# Mutating a minibinder against a DUF695 domain-containing protein

The target was a DUF695 domain-containing protein from Xanthomonadaceae: MIPEPRYALIETTLGNDPAVVVVNSSLRSFRERAAFAWHLRIVIDCEFTSAYGMPTVEEAGVLRRFEEDLAPRLQAADNAIFLARITARGERVLLFRVKDADAANGTLQAPTSQDAPIREWDFRMQHDPEWALAQPELKLMERAASLN

The starting minibinder was: MKPDLLRLRVFDSKGDPDAVEEEIEQELVAIAERILEKFGLPPSRYTFEVKLLPSDDDDDDDDYYLIVVVRNEDGEELFAIEAFSRSEYKSIRR

Co-folded model of the target and the binder:
């Protein structure tokens, strides 16, 4: 049901700020979108960034460990599909499409293996059966595919 | 009008894993150069350090991630660009 992920690296901007995006391009043709009706947006505040909004090498490591601790739990039992990772403006944003929002909320509110929060972060779970909230990423995939 | 022209590369491993890694390195360097250009900084005055960073708990050569560090002429880090998680790298290289 869930397609094997294919990853694309996209350079773009948010307003005048640089943005680096990784997207799951397999979702461009994914047909069973209505089953994953929940849009999950996770925002992690970077502590050490440049004036260009990009993290330092050490901060990138912190962000990676945060994602490696969380994402497999969200995706367990095929409950979530990775949509995109966006790095810009001193933030890391993780986007997922979710089937069972209650299960995902339980995961997001459960204690991690680490006691203290590594960084300030928050999330927002929104019902979005038409995938309207995912359109910016889907359109980036379409534009970029036509350039290759 | 808000987003500028994009550069996209889809990574599907079909051949040599070293060739895929070189392609990812090239794309990250290109992104870093465009960021410098956007801020009026000539890329030729900066260095682009490619690092392969292993997992803390693993000594498997294939269990790493790639990052590009941009440094000025004084050796100071300006920023870094990374893309893929370790699991994503494993998927791309398969």
């Amino acid at each position: 049901m869930i397609p094997e992920p294919r990853y694309a690296l996209i350079e773009t901007t948010l307003g005048n700020d640089p943005a680096v995006v990784v997207v799951n391009s397999s979702l461009r043709s994914f047909r069973e979108r209505a089953a994953f009706a929940w849009h999950l947006r996770i925002v992690i505040d970077c502590e050490f960034t440049s004036a260009y909004g990009m993290p330092t090498v050490e901060e990138a490591g912190v962000l990676r460990r945060f994602e490696e601790d969380l994402a497999p739990r969200l995706q367990a039992a095929d409950n979530a599909i990775f949509l995109a990772r966006i790095t810009a403006r001193g933030e890391r944003v993780l986007l997922f499409r979710v089937k069972d929002a209650d299960a995902a909320n339980g995961t997001l509110q459960a204690p991690t293996s680490q006691d203290a929060p590594i960084r300030e972060w928050d999330f927002r779970m929104q019902h979005d059966p038409e995938w309207a909230l995912a359109q910016p990423e889907l359109k980036l995939m379409e534009r970029a595919a036509s350039l290759n | 009008m808000k987003p500028d022209l994009l550069r996209l590369r889809v990574f599907d491993s079909k051949g040599d894993p070293d060739a895929v890694e070189e392609e990812i390195e090239q794309e990250l360097v290109a992104i870093a150069e465009r960021i410098l250009e956007k801020f009026g900084l000539p890329p030729s005055r900066y260095t682009f350090e490619v690092k392969l960073l292993p997992s803390d708990d693993d000594d498997d050569d294939d269990d790493y991630y790639l990052i590009v560090v941009v440094r000025n002429e004084d050796g100071e880090e300006l920023f870094a660009i990374e893309a893929f998680s370790r699991s994503e790298y494993k998927s791309i290289r398969r």

All structures here were computer models, and every effect on binding was predicted from them, not measured.

1. We began with Ile31→Lys + Arg86→Asp + Glu88→Val. Binder Ile31 rested on target Leu9 and Glu11, Arg86 had no regular partner, and Glu88 touched target Tyr7 and paired with Arg85. The mutant was predicted to be a severely compromised binder, with no reliable placement. Losing hydrophobic packing and a salt bridge may have contributed.

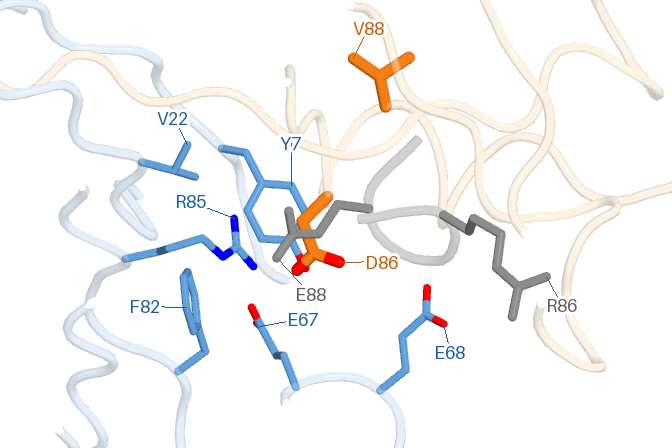
Glu88→Val and Arg86→Asp, overlaid on the earlier pose near target Tyr7, Glu68 and Arg85, with old side chains gray, new ones orange and target residues blue. Dashes in these pictures mark polar contacts in a single prediction; some don't hold up in repeat predictions, and the text doesn't count them.

2. Next came Glu77→Gly + Glu82→Leu + Ala83→Leu. These binder loop residues respectively hydrogen-bonded to the target's Val57 backbone, paired with its Arg64 and Arg92, and touched its Leu9. So edited, the binder was expected to bind far less strongly. Its position was uncertain, but leucine could not have supplied Glu82's salt bridges.

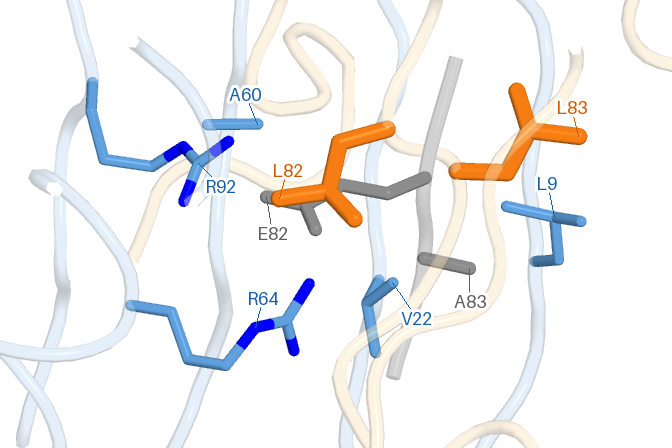
Ala83→Leu and Glu82→Leu, overlaid on the earlier pose near target Leu9, Arg64 and Arg92.

3. In Ile81→Phe + Glu88→Phe, the original isoleucine lay against target Val20 and Met54, and the glutamate against Tyr7 and Arg85. Predicted recognition was much poorer than in the working design, still the starting sequence. No dependable complex emerged; perhaps two rings crowded the interface.

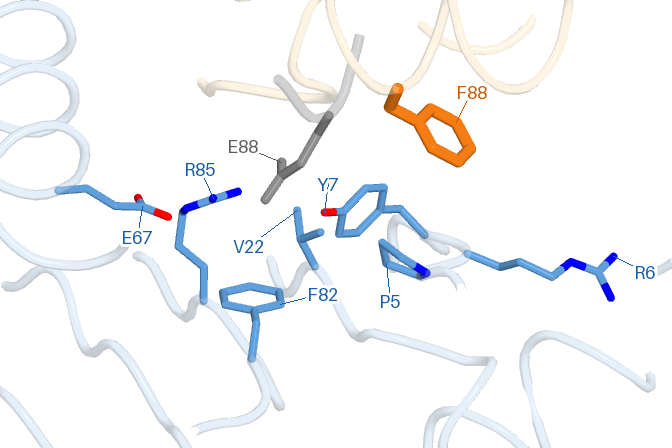
Glu88→Phe beside target Tyr7, Glu67 and Arg85.

4. Arg9→Tyr + Ile81→Val changed a strand residue paired with the target's Leu9 backbone, along with that same isoleucine. The mutant behaved as a weaker binder in the model. Tyr9 kept the pairing and added packing, but Val81 only grazed target Val20, and binder Ala83 lost its hydrogen bond to target Arg85. Neither mutation could be singled out.

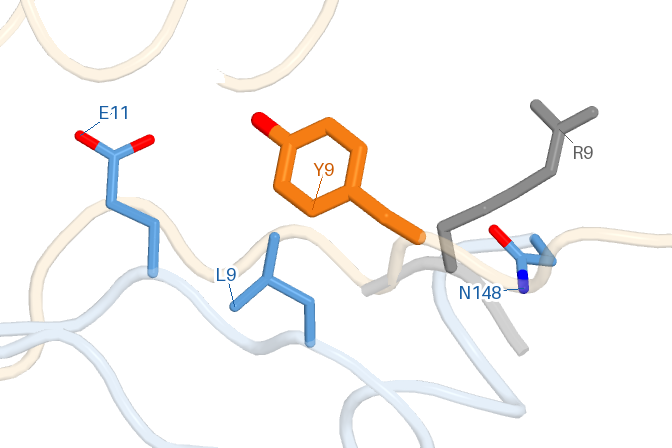
Arg9→Tyr near target Leu9, Glu11 and Asn148.

5. We then had Leu41→Met + Glu77→Tyr + Ile92→Tyr. The original residues brushed target Tyr52, held Thr56 and Val57, and leaned on Tyr7, respectively. With these mutations, computed binding was far weaker, and the binder found no convincing position. The bulkier tyrosines may have fitted poorly.

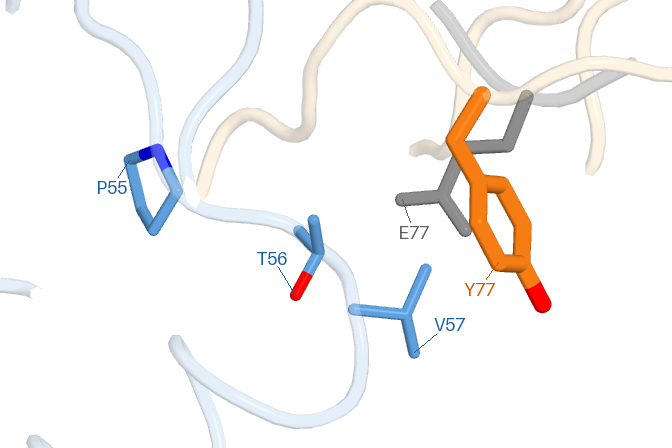
Glu77→Tyr beside target Pro55, Thr56 and Val57.

6. Arg34→Tyr + Arg86→Asp removed two binder arginines, the first salt-bridged to target Glu11, the second without a steady partner. Modelled recognition fell below that of the working design. Tyr34 still touched Glu11 but lost the bridge, while Asp86 sat near target Glu68. Both mutations plausibly worsened the charge match.

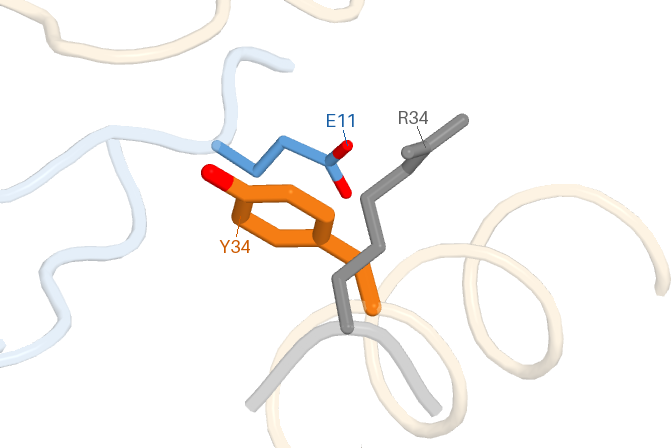
Arg34→Tyr beside target Glu11.

7. In Arg7→Lys + Leu28→Phe, binder Arg7 had paired its backbone with target Glu11, and Leu28 had scarcely reached target Leu9. The mutant was predicted to be a badly compromised binder, without a trustworthy pose. The old contacts did not explain this, since lysine offers the same backbone and charge.

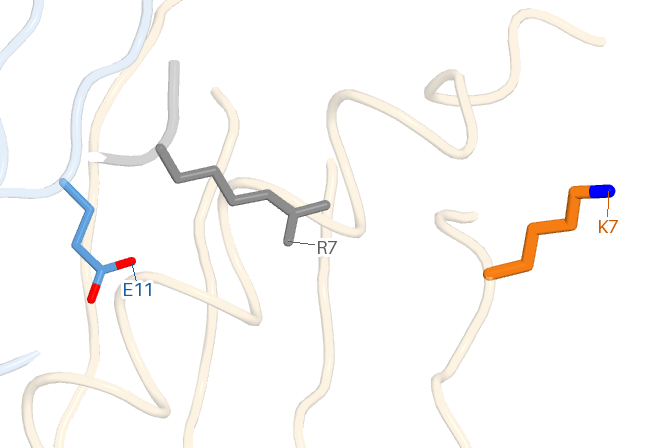
Arg7→Lys, overlaid on the earlier pose beside target Glu11.

8. Leu8→Tyr + Asp56→Glu followed. Binder Leu8 nestled against target Ala8, Ile10 and Ala144, while Asp56 hardly touched target Arg65. This pair was expected to make binding much weaker, and no reliable complex formed. Tyrosine's hydroxyl might have suited that nonpolar patch poorly.

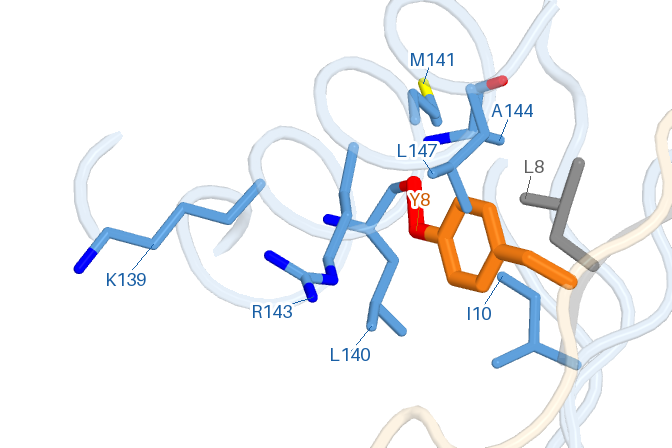
Leu8→Tyr among target Ile10, Leu140 and Ala144.

9. Met1→Asn + Glu82→Asp altered the binder's unengaged first residue and the acid bridging target Arg64 and Arg92. Predicted recognition improved, and this became the working design. Asn1 remained unengaged and Asp82 kept both bridges. The shorter acid may have held them with less flexibility, though the contacts showed no clear cause.

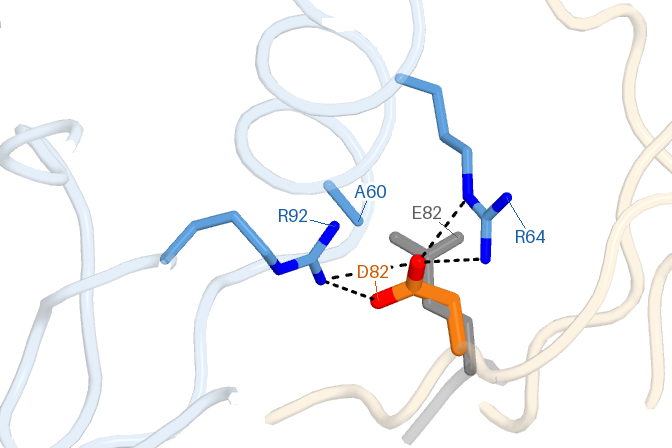
Glu82→Asp with target Ala60, Arg64 and Arg92.

10. In Leu8→Val + Val10→Glu, the leucine occupied the nonpolar patch, while the valine only skimmed target Arg6, Tyr7, Ala8 and Ser25. The mutant behaved as an improved binder in the model and was carried forward. Val8 retained target Ile10 and Ala144; Glu10 paired with target Arg6 and Arg28 and hydrogen-bonded to Ser25. Binder Arg86 also gained a bridge to target Glu68. Better charge matching probably helped.

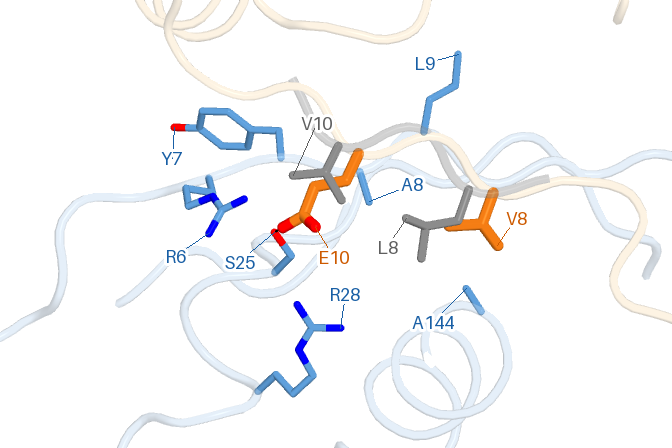
Leu8→Val and Val10→Glu near target Arg6, Ser25, Arg28 and Ala144.

11. Glu10→Ser + Val69→Tyr replaced that new acid and a valine resting on target Val57. So changed, the binder was predicted to bind about as strongly, and the working design stayed. Ser10 lost the bridges and Tyr69 still touched Val57. Either the bridges mattered less than they appeared to, or tyrosine compensated.

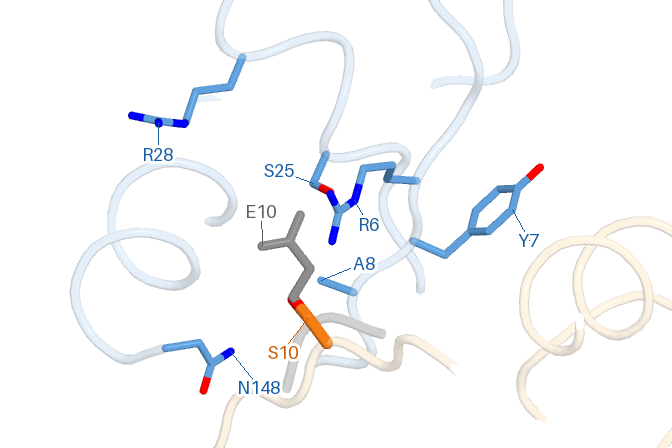
Glu10→Ser near target Arg6, Ser25 and Arg28.

12. In Lys38→Arg + Ile67→Val, the lysine had contacted target Asn16 and Pro18, and the isoleucine Val57. Computed recognition roughly equalled the working design's, so neither mutation was kept. Arg38 traded Asn16 for target Thr13, and Val67 still reached Val57, consistent with conservative substitutions.

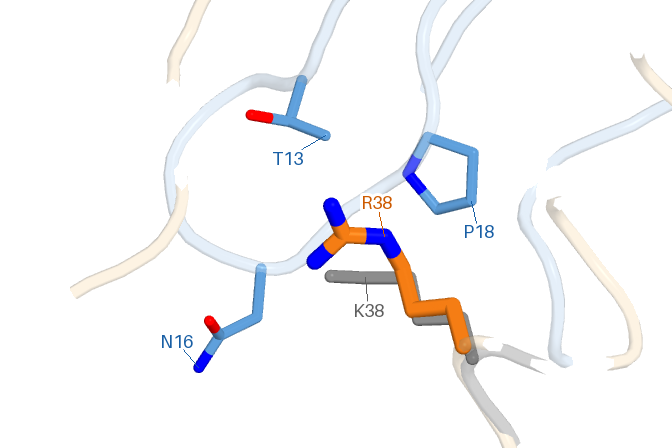
Lys38→Arg near target Thr13, Asn16 and Pro18.

13. Val8→Phe + Ile31→Asn + Glu88→Gln revisited binder residues touching target Ile10 and Ala144, Leu9 and Glu11, and Tyr7 and Arg85, respectively. The mutant was modelled as a roughly equivalent binder and was not adopted. Phe8 added target Ala8, so a ring could fit there. Asn31 lost Leu9, while Gln88 hydrogen-bonded to Arg85 and removed a like charge near target Glu67. Gains and losses may have cancelled.

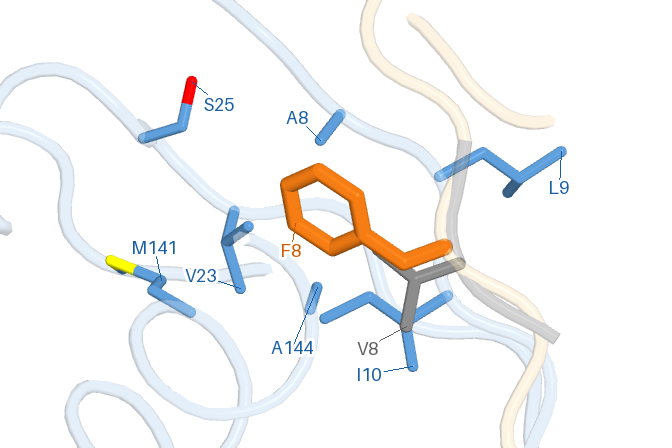
Val8→Phe among target Ala8, Ile10 and Ala144.

14. Then came Leu6→Thr + Asp56→Thr + Ile81→Val. Binder Leu6 paired its backbone with target Glu11, Asp56 had no steady contact, and Ile81 touched target Met54. The mutant was expected to bind more strongly and became the working design. Thr6 now packed against and hydrogen-bonded to target Thr12, Thr56 stayed unengaged, and Val81 barely reached target Val20. The new hydrogen bond possibly helped, and Val81, also present in mutant 4, was evidently tolerable here.

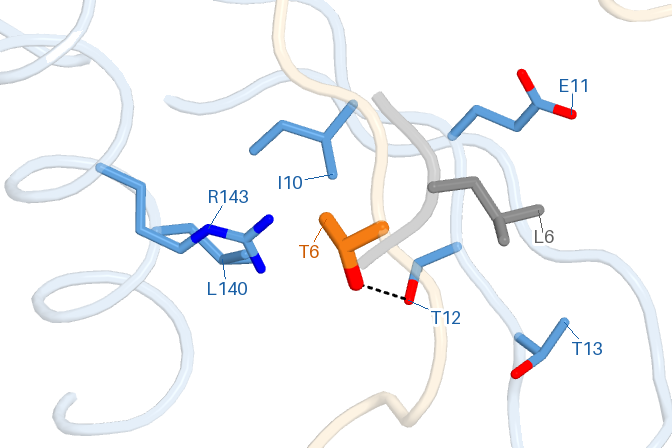
Leu6→Thr near target Glu11, Thr12 and Thr13.

15. In Arg7→Phe + Phe39→His + Tyr65→Val, the original residues contacted target Glu11, Pro18 and Tyr52, and Arg64, respectively. Predicted recognition was far poorer than in the working design. Those contacts largely survived, with Phe7 packing against target Leu9 instead of Glu11, but binder Thr6 lost target Thr12. Such modest shifts did not readily explain so large a drop.

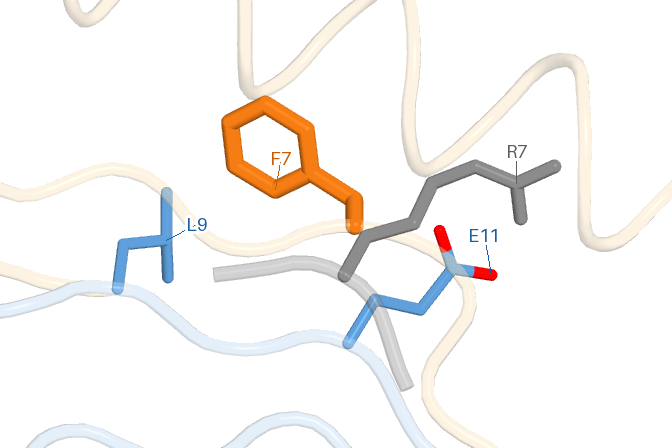
Arg7→Phe beside target Leu9 and Glu11.

16. Leu28→Ile + Glu77→Thr + Ala83→Val changed a marginal contact with target Leu9 and two binder residues hydrogen-bonded to target Val57 and Arg85. The mutant behaved as a compromised binder in the model. Ile28 remained marginal, Thr77 disengaged, and Val83 kept its packing on Leu9 but not its hydrogen bond. Those lost bonds were a likely cost.

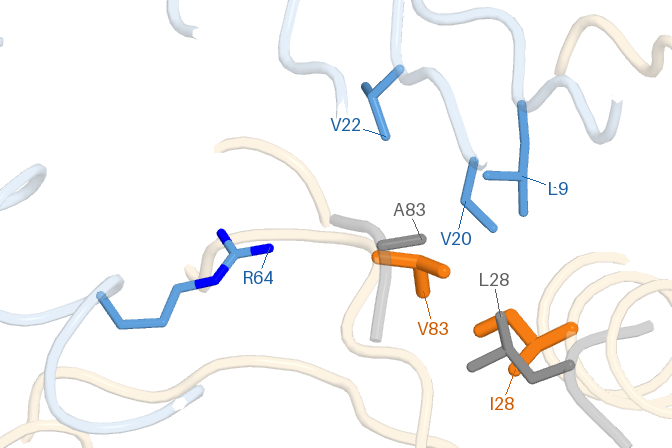
Ala83→Val and Leu28→Ile near target Leu9, Val20 and Val22.

17. In Asp4→Gly + Arg7→Phe, the aspartate had only brushed target Thr13, while the arginine lay along target Glu11. With these mutations, predicted binding weakened. Gly4 made only glancing contacts, Phe7 lost the backbone pairing, and binder Thr6 again left target Thr12. Replacing Arg7 may have unsettled this end of the strand.

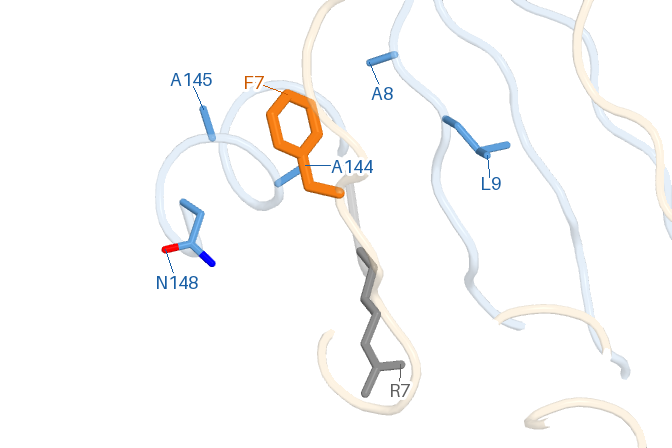
Arg7→Phe, with the old binder overlaid on the new pose, near target Ala8, Leu9 and Ala144.

18. Ile31→Asn + Phe39→Met + Ala80→Phe altered binder residues touching target Leu9 and Glu11, Pro18 and Tyr52, and Pro55 and Val57, respectively. Modelled recognition was far poorer, with no credible placement. Since Asn31 had been tolerated in mutant 13, suspicion fell on losing the ring at 39 or adding one at 80, where the two backbones met.

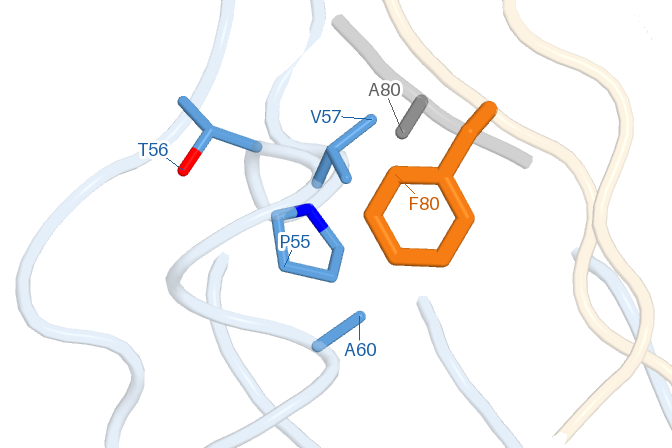
Ala80→Phe beside target Pro55, Thr56, Val57 and Ala60.

The best design was mutant 14, carrying Met1→Asn + Leu6→Thr + Leu8→Val + Val10→Glu + Asp56→Thr + Ile81→Val + Glu82→Asp. It had a confidently modelled interface and was predicted to bind far better than the start: NKPDLTRVREFDSKGDPDAVEEEIEQELVAIAERILEKFGLPPSRYTFEVKLLPSTDDDDDDDYYLIVVVRNEDGEELFAVDAFSRSEYKSIRR

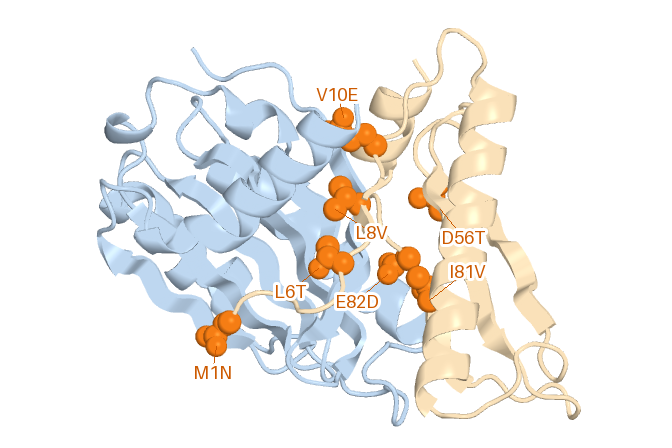
The final complex, with the target pale blue, the binder pale orange and side chains differing from the start as orange spheres.

So what did this target want? No mutation was tested alone, but the predictions favored a binder strand pairing Arg7 and Arg9 with the backbone of target Glu11 and Leu9, preceded by threonine at 6 reaching target Thr12. They favored hydrophobic side chains at binder position 8, against target Ile10 and Ala144, and at 35, 39 and 79, around target Pro18, Tyr52 and Met54.

They also favored matched charges: binder Asp82 against target Arg64 and Arg92, and binder Arg34 and Arg86 against target Glu11 and Glu68. Binder Glu10 suited target Arg6, though it appeared replaceable. Position 88 did best with a polar partner for target Arg85.

The predictions argued against hydrophobic residues at binder positions 82 and 88, an acid at 86, and enlarging Ala80 or Ala83, whose backbones bonded to the target. Every mutant that replaced binder Arg7, Phe39 or Glu77 also fared worse, so the models favored leaving those in place.